The surface this nanobody covers on PemK, a growth inhibitor from Sphingomonas, is a largely hydrophobic stretch of strands, bordered by loops and helix. Every structure and outcome here is a computed prediction, and none has been tested in the lab.

The target sequence: MTDFRPGALARVPFPYVDKNRLSHRPAVVVAVVPDGPEGPLLWVLMVTSAENPRWPGDIDVIDNHAAVGLPAPSLIRTAKIATVAARDAEWRGDIGPDLWAAVCERLGRHAQAWQSA

The starting binder: QVQLVESGGGLVQAGGSLRLSCAASGNISPINTVGWYRQTPGSQRELVATILIIGGKVAGNTNYVDSVKGRFTISGDNAKNTVYLQMSSLKPEDTAVYYCNLINTNLREGTSYEYWGQGTQVTVSS

This is the structural model for those sequences.
Amino acid sequence: MTDFRPGALARVPFPYVDKNRLSHRPAVVVAVVPDGPEGPLLWVLMVTSAENPRWPGDIDVIDNHAAVGLPAPSLIRTAKIATVAARDAEWRGDIGPDLWAAVCERLGRHAQAWQSA
Amino acid sequence: QVQLVESGGGLVQAGGSLRLSCAASGNISPINTVGWYRQTPGSQRELVATILIIGGKVAGNTNYVDSVKGRFTISGDNAKNTVYLQMSSLKPEDTAVYYCNLINTNLREGTSYEYWGQGTQVTVSS
């Protein structure tokens, strides 16, 4: 089993847990919960195409997408957090310290906005 | 360095409710996954519920093991640095020692540190 760490890029099942859905998408690991019922659990941020409409808190990965393991220009969607089993995830790279710092800053902003609403 | 103190355990009849508390103290950096685990004698600890806390604030994301969905609720109180497990419709099979777990992720290093509380006994009589 691959040891994931915060800042890792993974391919994960998304967004459906339906057995008939085989869609996989890139995601950024933000935290790891060991010893879940089926092995470790990952908290992840979903990554989407840069061609999609922007959400507040999206982080552009446009010119540097290949360097971090993304096949196309992408958005790290920091407002879209999901939980997936680590056994269902495939390691694809690491977003690096600059993007990780941006992720953490955006997540701080989201937590504040959610409480204020 | 973080310290965790659980409270709220005890004896309760089946169908009853309890609220467990996990108070955290010490240097808590911005990304924390807080979980409740439980353990019966002769078994491994099993995850019950987790919550993601970012910047000292609840991010709103939770996860539950199937056997407690709809009966247990994990929540946080940012003002008290405390995470709760509200347990309702308790069953004898929920009898266990409940442990609070915190995994703290250091932003600069990307390194995670794990902390455990001492545990609190929950006993559900039939």

Residues are numbered sequentially along each chain, not by an antibody scheme. At the start, the binder's CDR1 and CDR2 loops lie on the target's Val33, Trp43 and Ile81, its framework meets the loop from Pro34 to Pro37, and its CDR3 reaches Pro6 and Trp100. Each round mutates the working design, the best binder so far.

Is the I31S and K57E variant predicted to bind more tightly than the starting binder? No, more weakly. In the binder, Ile31 of CDR1 grazes the target's Val30, and Lys57 of CDR2 rests on its Ala111. The variant, which shrinks one side chain and reverses the other's charge, has no reliable pose, and either mutation could be responsible.

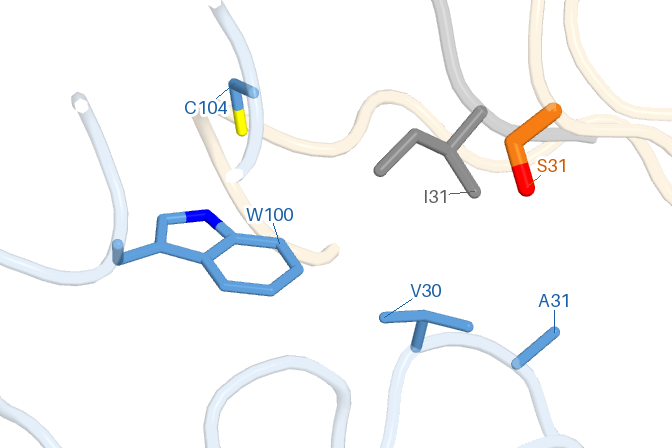
I31S near Val30 and Trp100, with the old side chain in gray, the new one in orange and target residues in blue. These views use one predicted model apiece and draw its polar contacts as dashes; the text follows the consensus of the predictions, so the two can differ.

Should T33F with L107W be avoided? Yes, predicted binding drops. The binder's Thr33 sits against the target's Val33 and Trp43, while its Leu107 touches Cys104 and makes a backbone hydrogen bond to Trp100. Two large rings may crowd these sites, though the pose is too uncertain to tell.

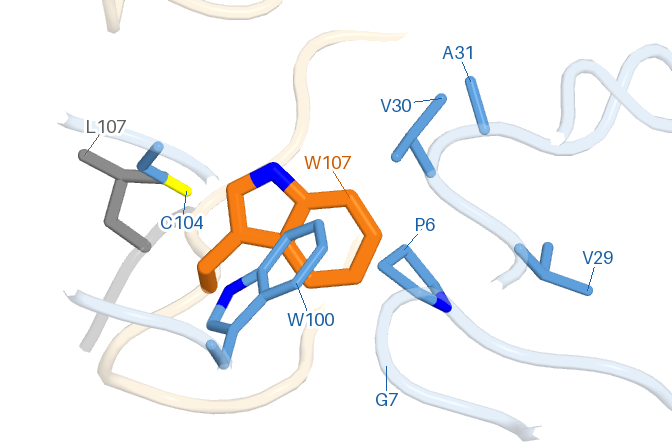
L107W, laid onto the earlier pose, near the target's Trp100 and Cys104.

Does the L107T and E114V variant outperform the working design? Yes, in the prediction it does. Neither new CDR3 residue holds a steady contact: the binder's residue 107 leaves Trp100 and Cys104, its residue 114 stops brushing Pro34, and its Asn106 takes over the backbone bond to Trp100. The contacts do not explain the gain. Both mutations are carried forward.

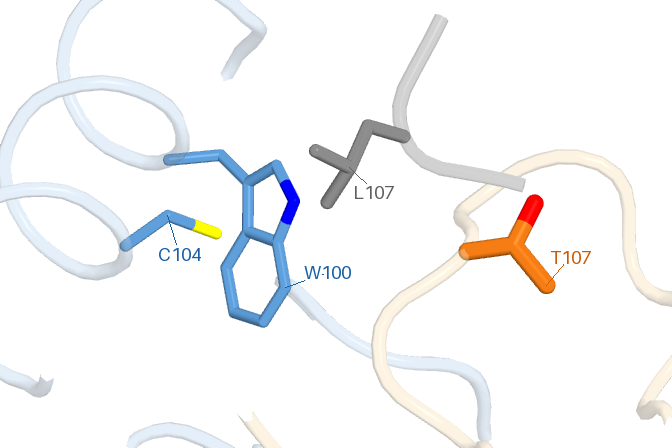
L107T beside the target's Trp100 and Cys104.

Does K57R help or hurt? Neither, by the prediction. The binder's Lys57 only skims the target's Trp114, whereas arginine hydrogen bonds to the backbone of His110. Elsewhere, the binder's Asn106 loses its bond to Trp100. Lysine stays.

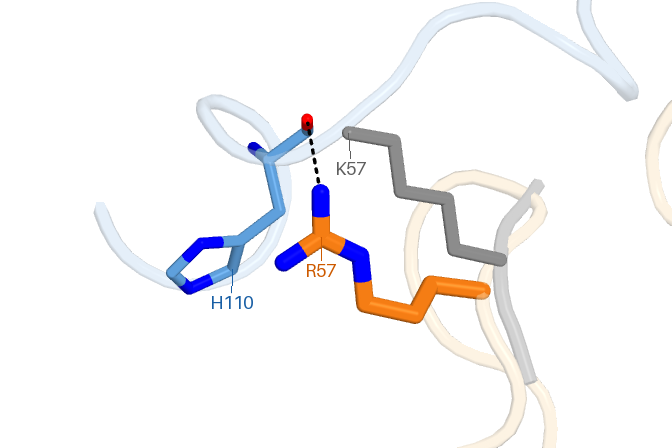
K57R beside the target's His110.

Is I103V worth pursuing? Yes, it is predicted to bind better. In CDR3, Ile103 makes only glancing contact with the target's Val32 and Pro34, but valine settles against Pro34. The framework's Tyr37 also packs on that proline and regains a hydrogen bond to its backbone. Being one carbon smaller may let the binder sit closer to this loop. Val103 joins the working design.

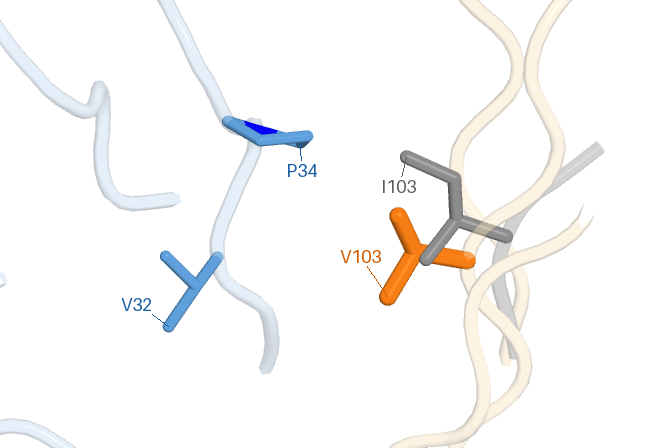
I103V with the target's Val32 and Pro34.

Is L52W with I53M a neutral change? No, it is predicted to be highly detrimental. In CDR2, Leu52 nestles against the target's Trp43 and Ile81, while Ile53 has no steady contact. No dependable pose emerges. Tryptophan may be too big for leucine's place, although the methionine could contribute.

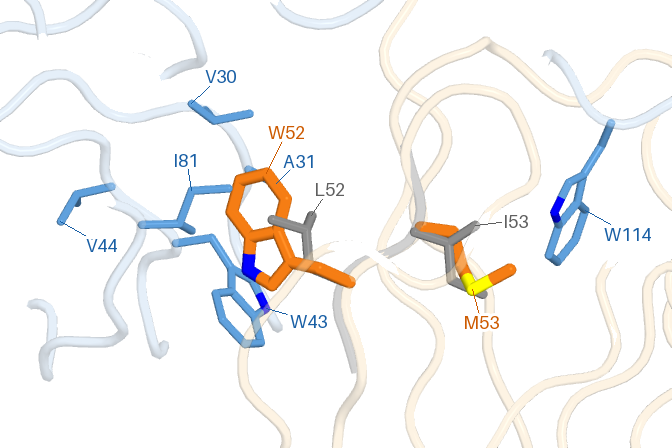
L52W and I53M, laid onto the earlier pose, near the target's Trp43 and Ile81.

Is the T105R variant expected to bind more tightly than the working design? No, far more weakly. Thr105 of CDR3 lies against the target's Pro6 and Trp100, and with arginine the pose becomes uncertain. A long, charged side chain probably fits badly between these nonpolar rings.

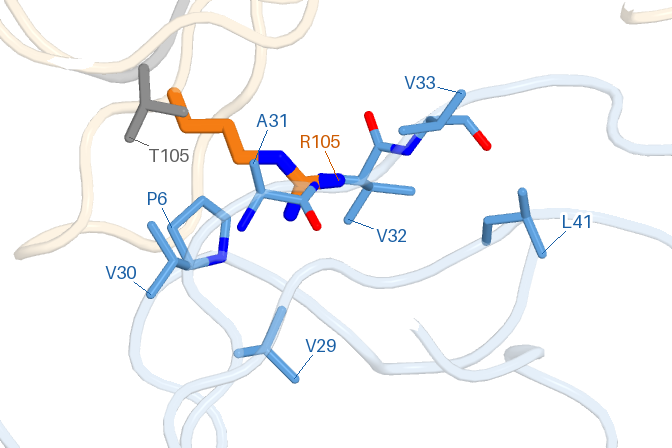
T105R, laid onto the earlier pose, near the target's Pro6 and Ala31.

Should G110R be avoided? No, it boosts predicted binding. Gly110 of CDR3 hardly reaches the target's Arg5, Pro6 and Trp100. Arginine lies along Trp100 and forms a salt bridge with Asp94, and these additions apparently outweigh the like charge of nearby Arg5. Arg110 is kept.

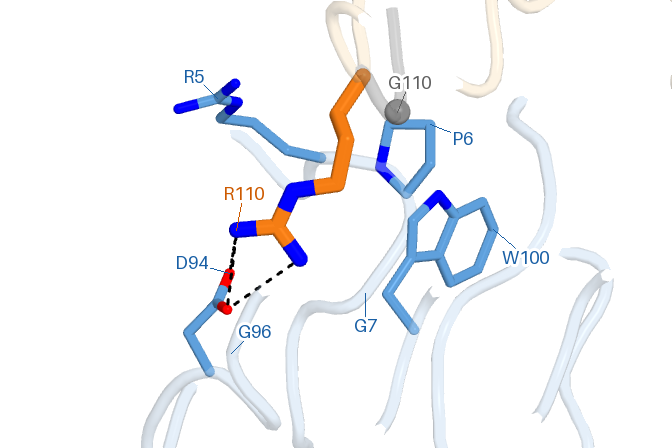
G110R among the target's Arg5, Asp94 and Trp100.

Does the L52Y and E109M variant outperform the working design? No, it is predicted to underperform badly. The mutations replace the binder's leucine on Trp43 and Ile81, along with a CDR3 glutamate whose backbone bonds to the target's Arg5. Without a trustworthy pose, the blame cannot be divided.

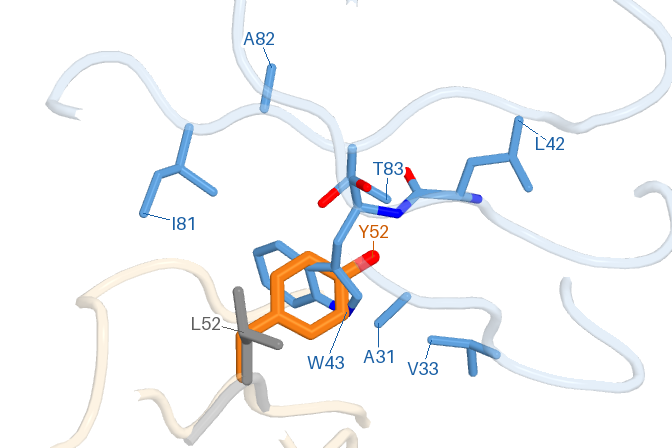
L52Y, laid onto the earlier pose, near the target's Trp43 and Ile81.

Does I51V with L52Y help or hurt? It hurts predicted binding severely. The binder's Ile51 only brushes the target's Trp43, where Leu52 packs properly, and again no pose is convincing. Every variant with a ring at position 52 has fared much worse, which suggests a tight space, though each carries a second mutation.

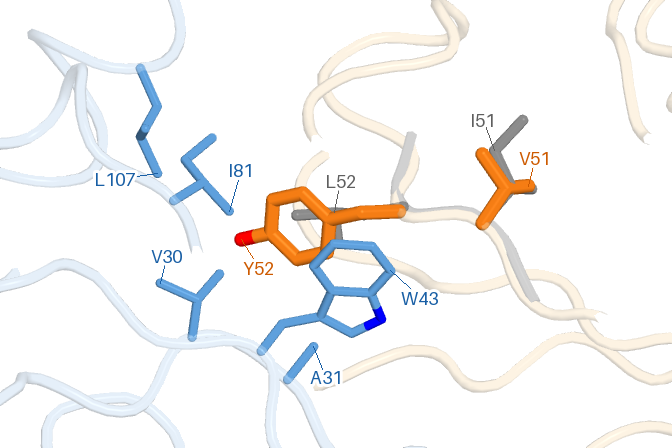
I51V and L52Y, laid onto the earlier pose, near the target's Trp43 and Ile81.

Is T33M worth pursuing? No, it is predicted to bind far worse. The binder's Thr33 touches both Val33 and Trp43 on the target, but methionine keeps only Trp43. The pose shifts, and the framework's Tyr37 and Leu47 lose hold of Pro34 and Val33, respectively. The longer side chain seems to push the binder out of place.

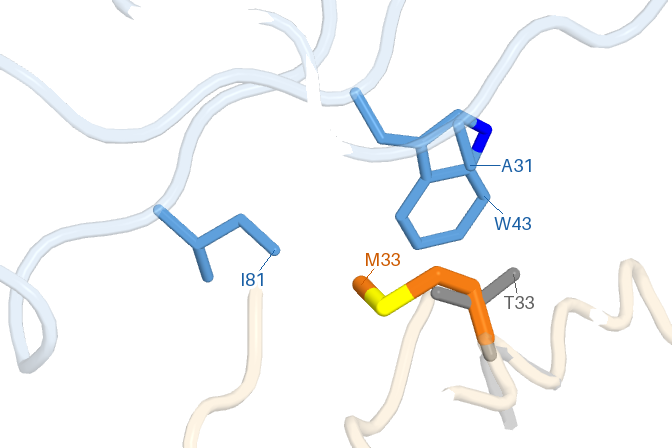
T33M near the target's Ala31, Trp43 and Ile81, with the old binder laid onto the new pose.

Is A59W neutral for binding? No, the prediction finds it detrimental. Ala59 of CDR2 rests on the target's Trp114, and tryptophan trades that contact for Ile81 and His110. The cause is unclear, but reaching more residues need not mean a better fit.

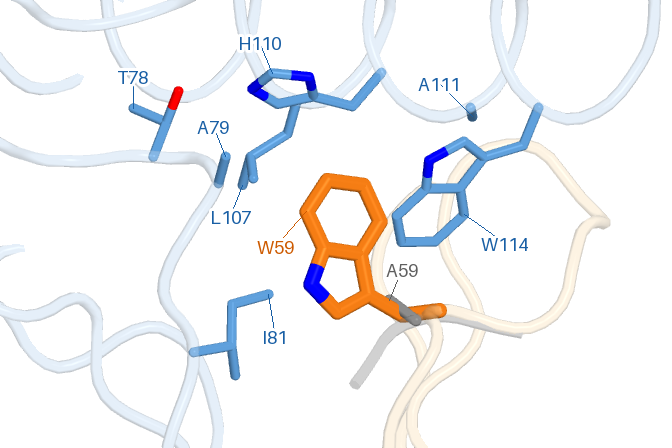
A59W among the target's Ile81, His110 and Trp114.

Is the T33E variant predicted to bind more tightly than the working design? No, much more weakly. Glutamate keeps threonine's contacts with the target's Val33 and Trp43, and several other binder residues newly touch Trp114. The likely cost is extra length and a negative charge pressed against a hydrophobic patch.

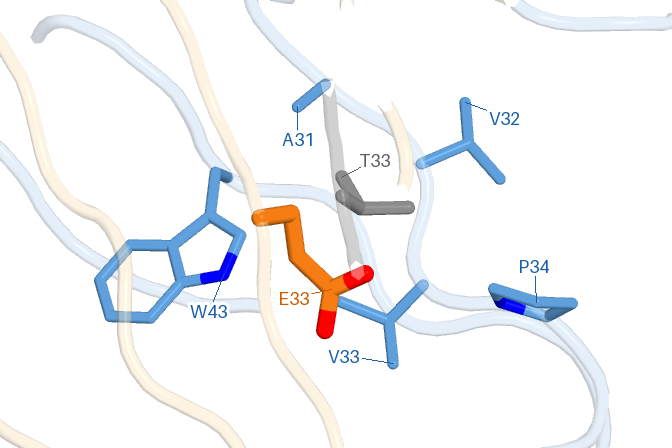
T33E against the target's Val33 and Trp43.

Should R110W be avoided? Yes, predicted binding drops sharply. Tryptophan lies against the target's Arg5, Gly96 and Pro97, giving up arginine's salt bridge to Asp94 and its packing on Trp100. The binder's Thr107 also loses a backbone bond it had been making to Trp100. A rigid ring may be unable to follow the path of a flexible chain.

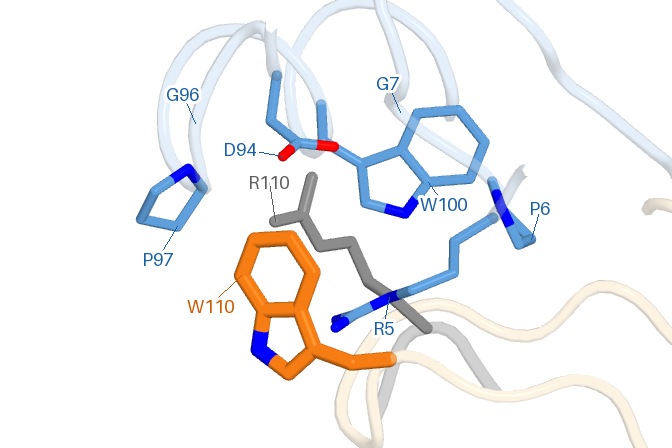
R110W among the target's Arg5, Asp94, Pro97 and Trp100.

Does the T105V variant outperform the working design? Yes, it comes out ahead in predicted binding. Valine keeps threonine's contact with the target's Pro6 and adds Ala31. The binder's Thr33 now touches Ala31 too, and hydrogen bonds to Trp43. Swapping a hydroxyl for a methyl preserves the shape and probably suits this nonpolar spot. Val105 is carried forward.

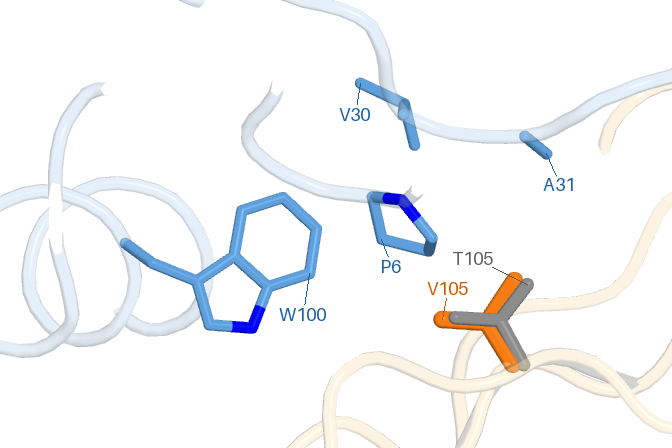
T105V with the target's Pro6 and Ala31.

Does V103M with R110M help or hurt? It hurts a great deal in the prediction. The binder's Met103 still touches the target's Pro34, and its Met110 stays on Pro6, Gly96 and Trp100 but cannot form the Asp94 salt bridge. The binder's Thr33 also loses its Ala31 contact and its hydrogen bond to Trp43. This round alone cannot separate the two mutations.

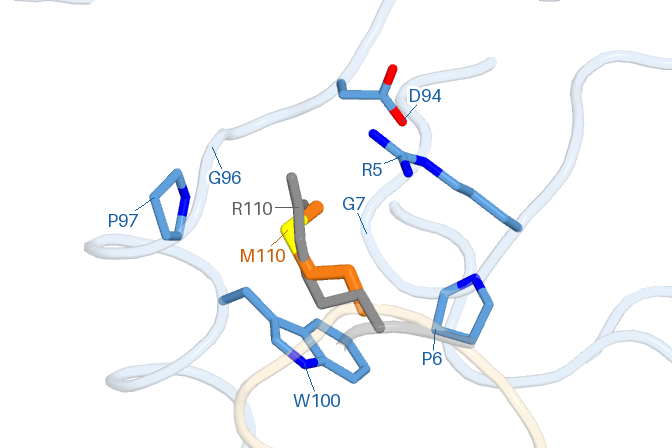
R110M among the target's Pro6, Asp94, Gly96 and Trp100.

Is K57R worth pursuing in the current working design? Not for predicted binding, which is essentially unchanged. The binder's Lys57 now lies on the target's Ala111 and Gln115. Arginine keeps both, adds Trp114 and hydrogen bonds to Gln115, yet these extra contacts bring no clear benefit. Lysine stays again.

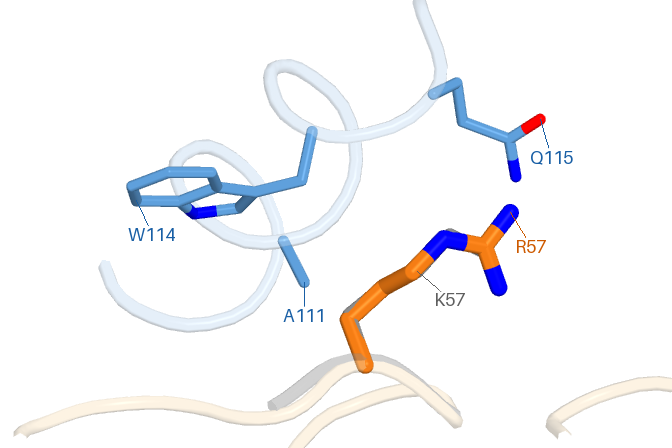
K57R with the target's Ala111, Trp114 and Gln115.

Is V58M with R110M a neutral change? Yes, it is predicted to be about neutral, and the working design stands. Residue 58 of CDR2 merely grazes the target's Trp114 either way. The binder's Met110 loses the salt bridge and Pro6, keeps Gly96 and Trp100, and adds Gly7 and Pro97. Unless V58M is compensating, the salt bridge looks dispensable, which makes V103M the likelier cause of the earlier pair's decline.

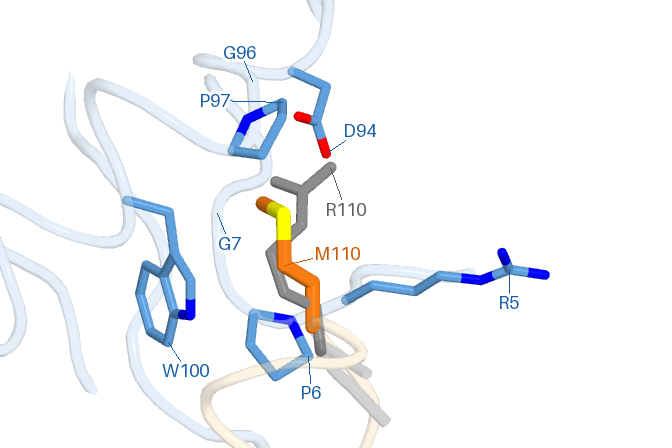
R110M among the target's Gly7, Gly96, Pro97 and Trp100.

The best design overall carries I103V, T105V, L107T, G110R and E114V, all in CDR3. It is predicted to bind far better than the starting binder, with a confidently modelled interface.

Its sequence: QVQLVESGGGLVQAGGSLRLSCAASGNISPINTVGWYRQTPGSQRELVATILIIGGKVAGNTNYVDSVKGRFTISGDNAKNTVYLQMSSLKPEDTAVYYCNLVNVNTRERTSYVYWGQGTQVTVSS

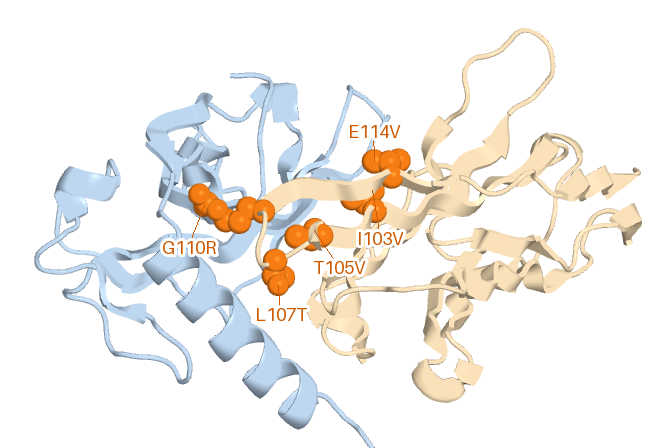
The final complex, with the target in pale blue, the binder in pale orange and the mutated side chains as orange spheres.

On this target, the predictions favor compact side chains over the hydrophobic strands and the neighboring prolines. In the binder, that means threonine at 33 against Ala31, Val33 and Trp43, leucine at 52 on Trp43 and Ile81, valine at 103 on Pro34, and valine at 105 on Pro6 and Ala31. The framework's Tyr37 and Leu47 hold the stretch from Val33 to Gly36, and Thr107, introduced together with Val114, makes a backbone bond to Trp100.

Length is favored at binder position 110, where a flexible chain can lie along the target's Trp100. Arginine also reaches Asp94, though methionine appears tolerable. Position 57 does equally well with lysine or arginine. The predictions argue against longer or charged residues at binder positions 33 and 105, against tryptophan at 59 or 110 and, less certainly because they were tried only in pairs, against aromatic rings at 52 and methionine at 103.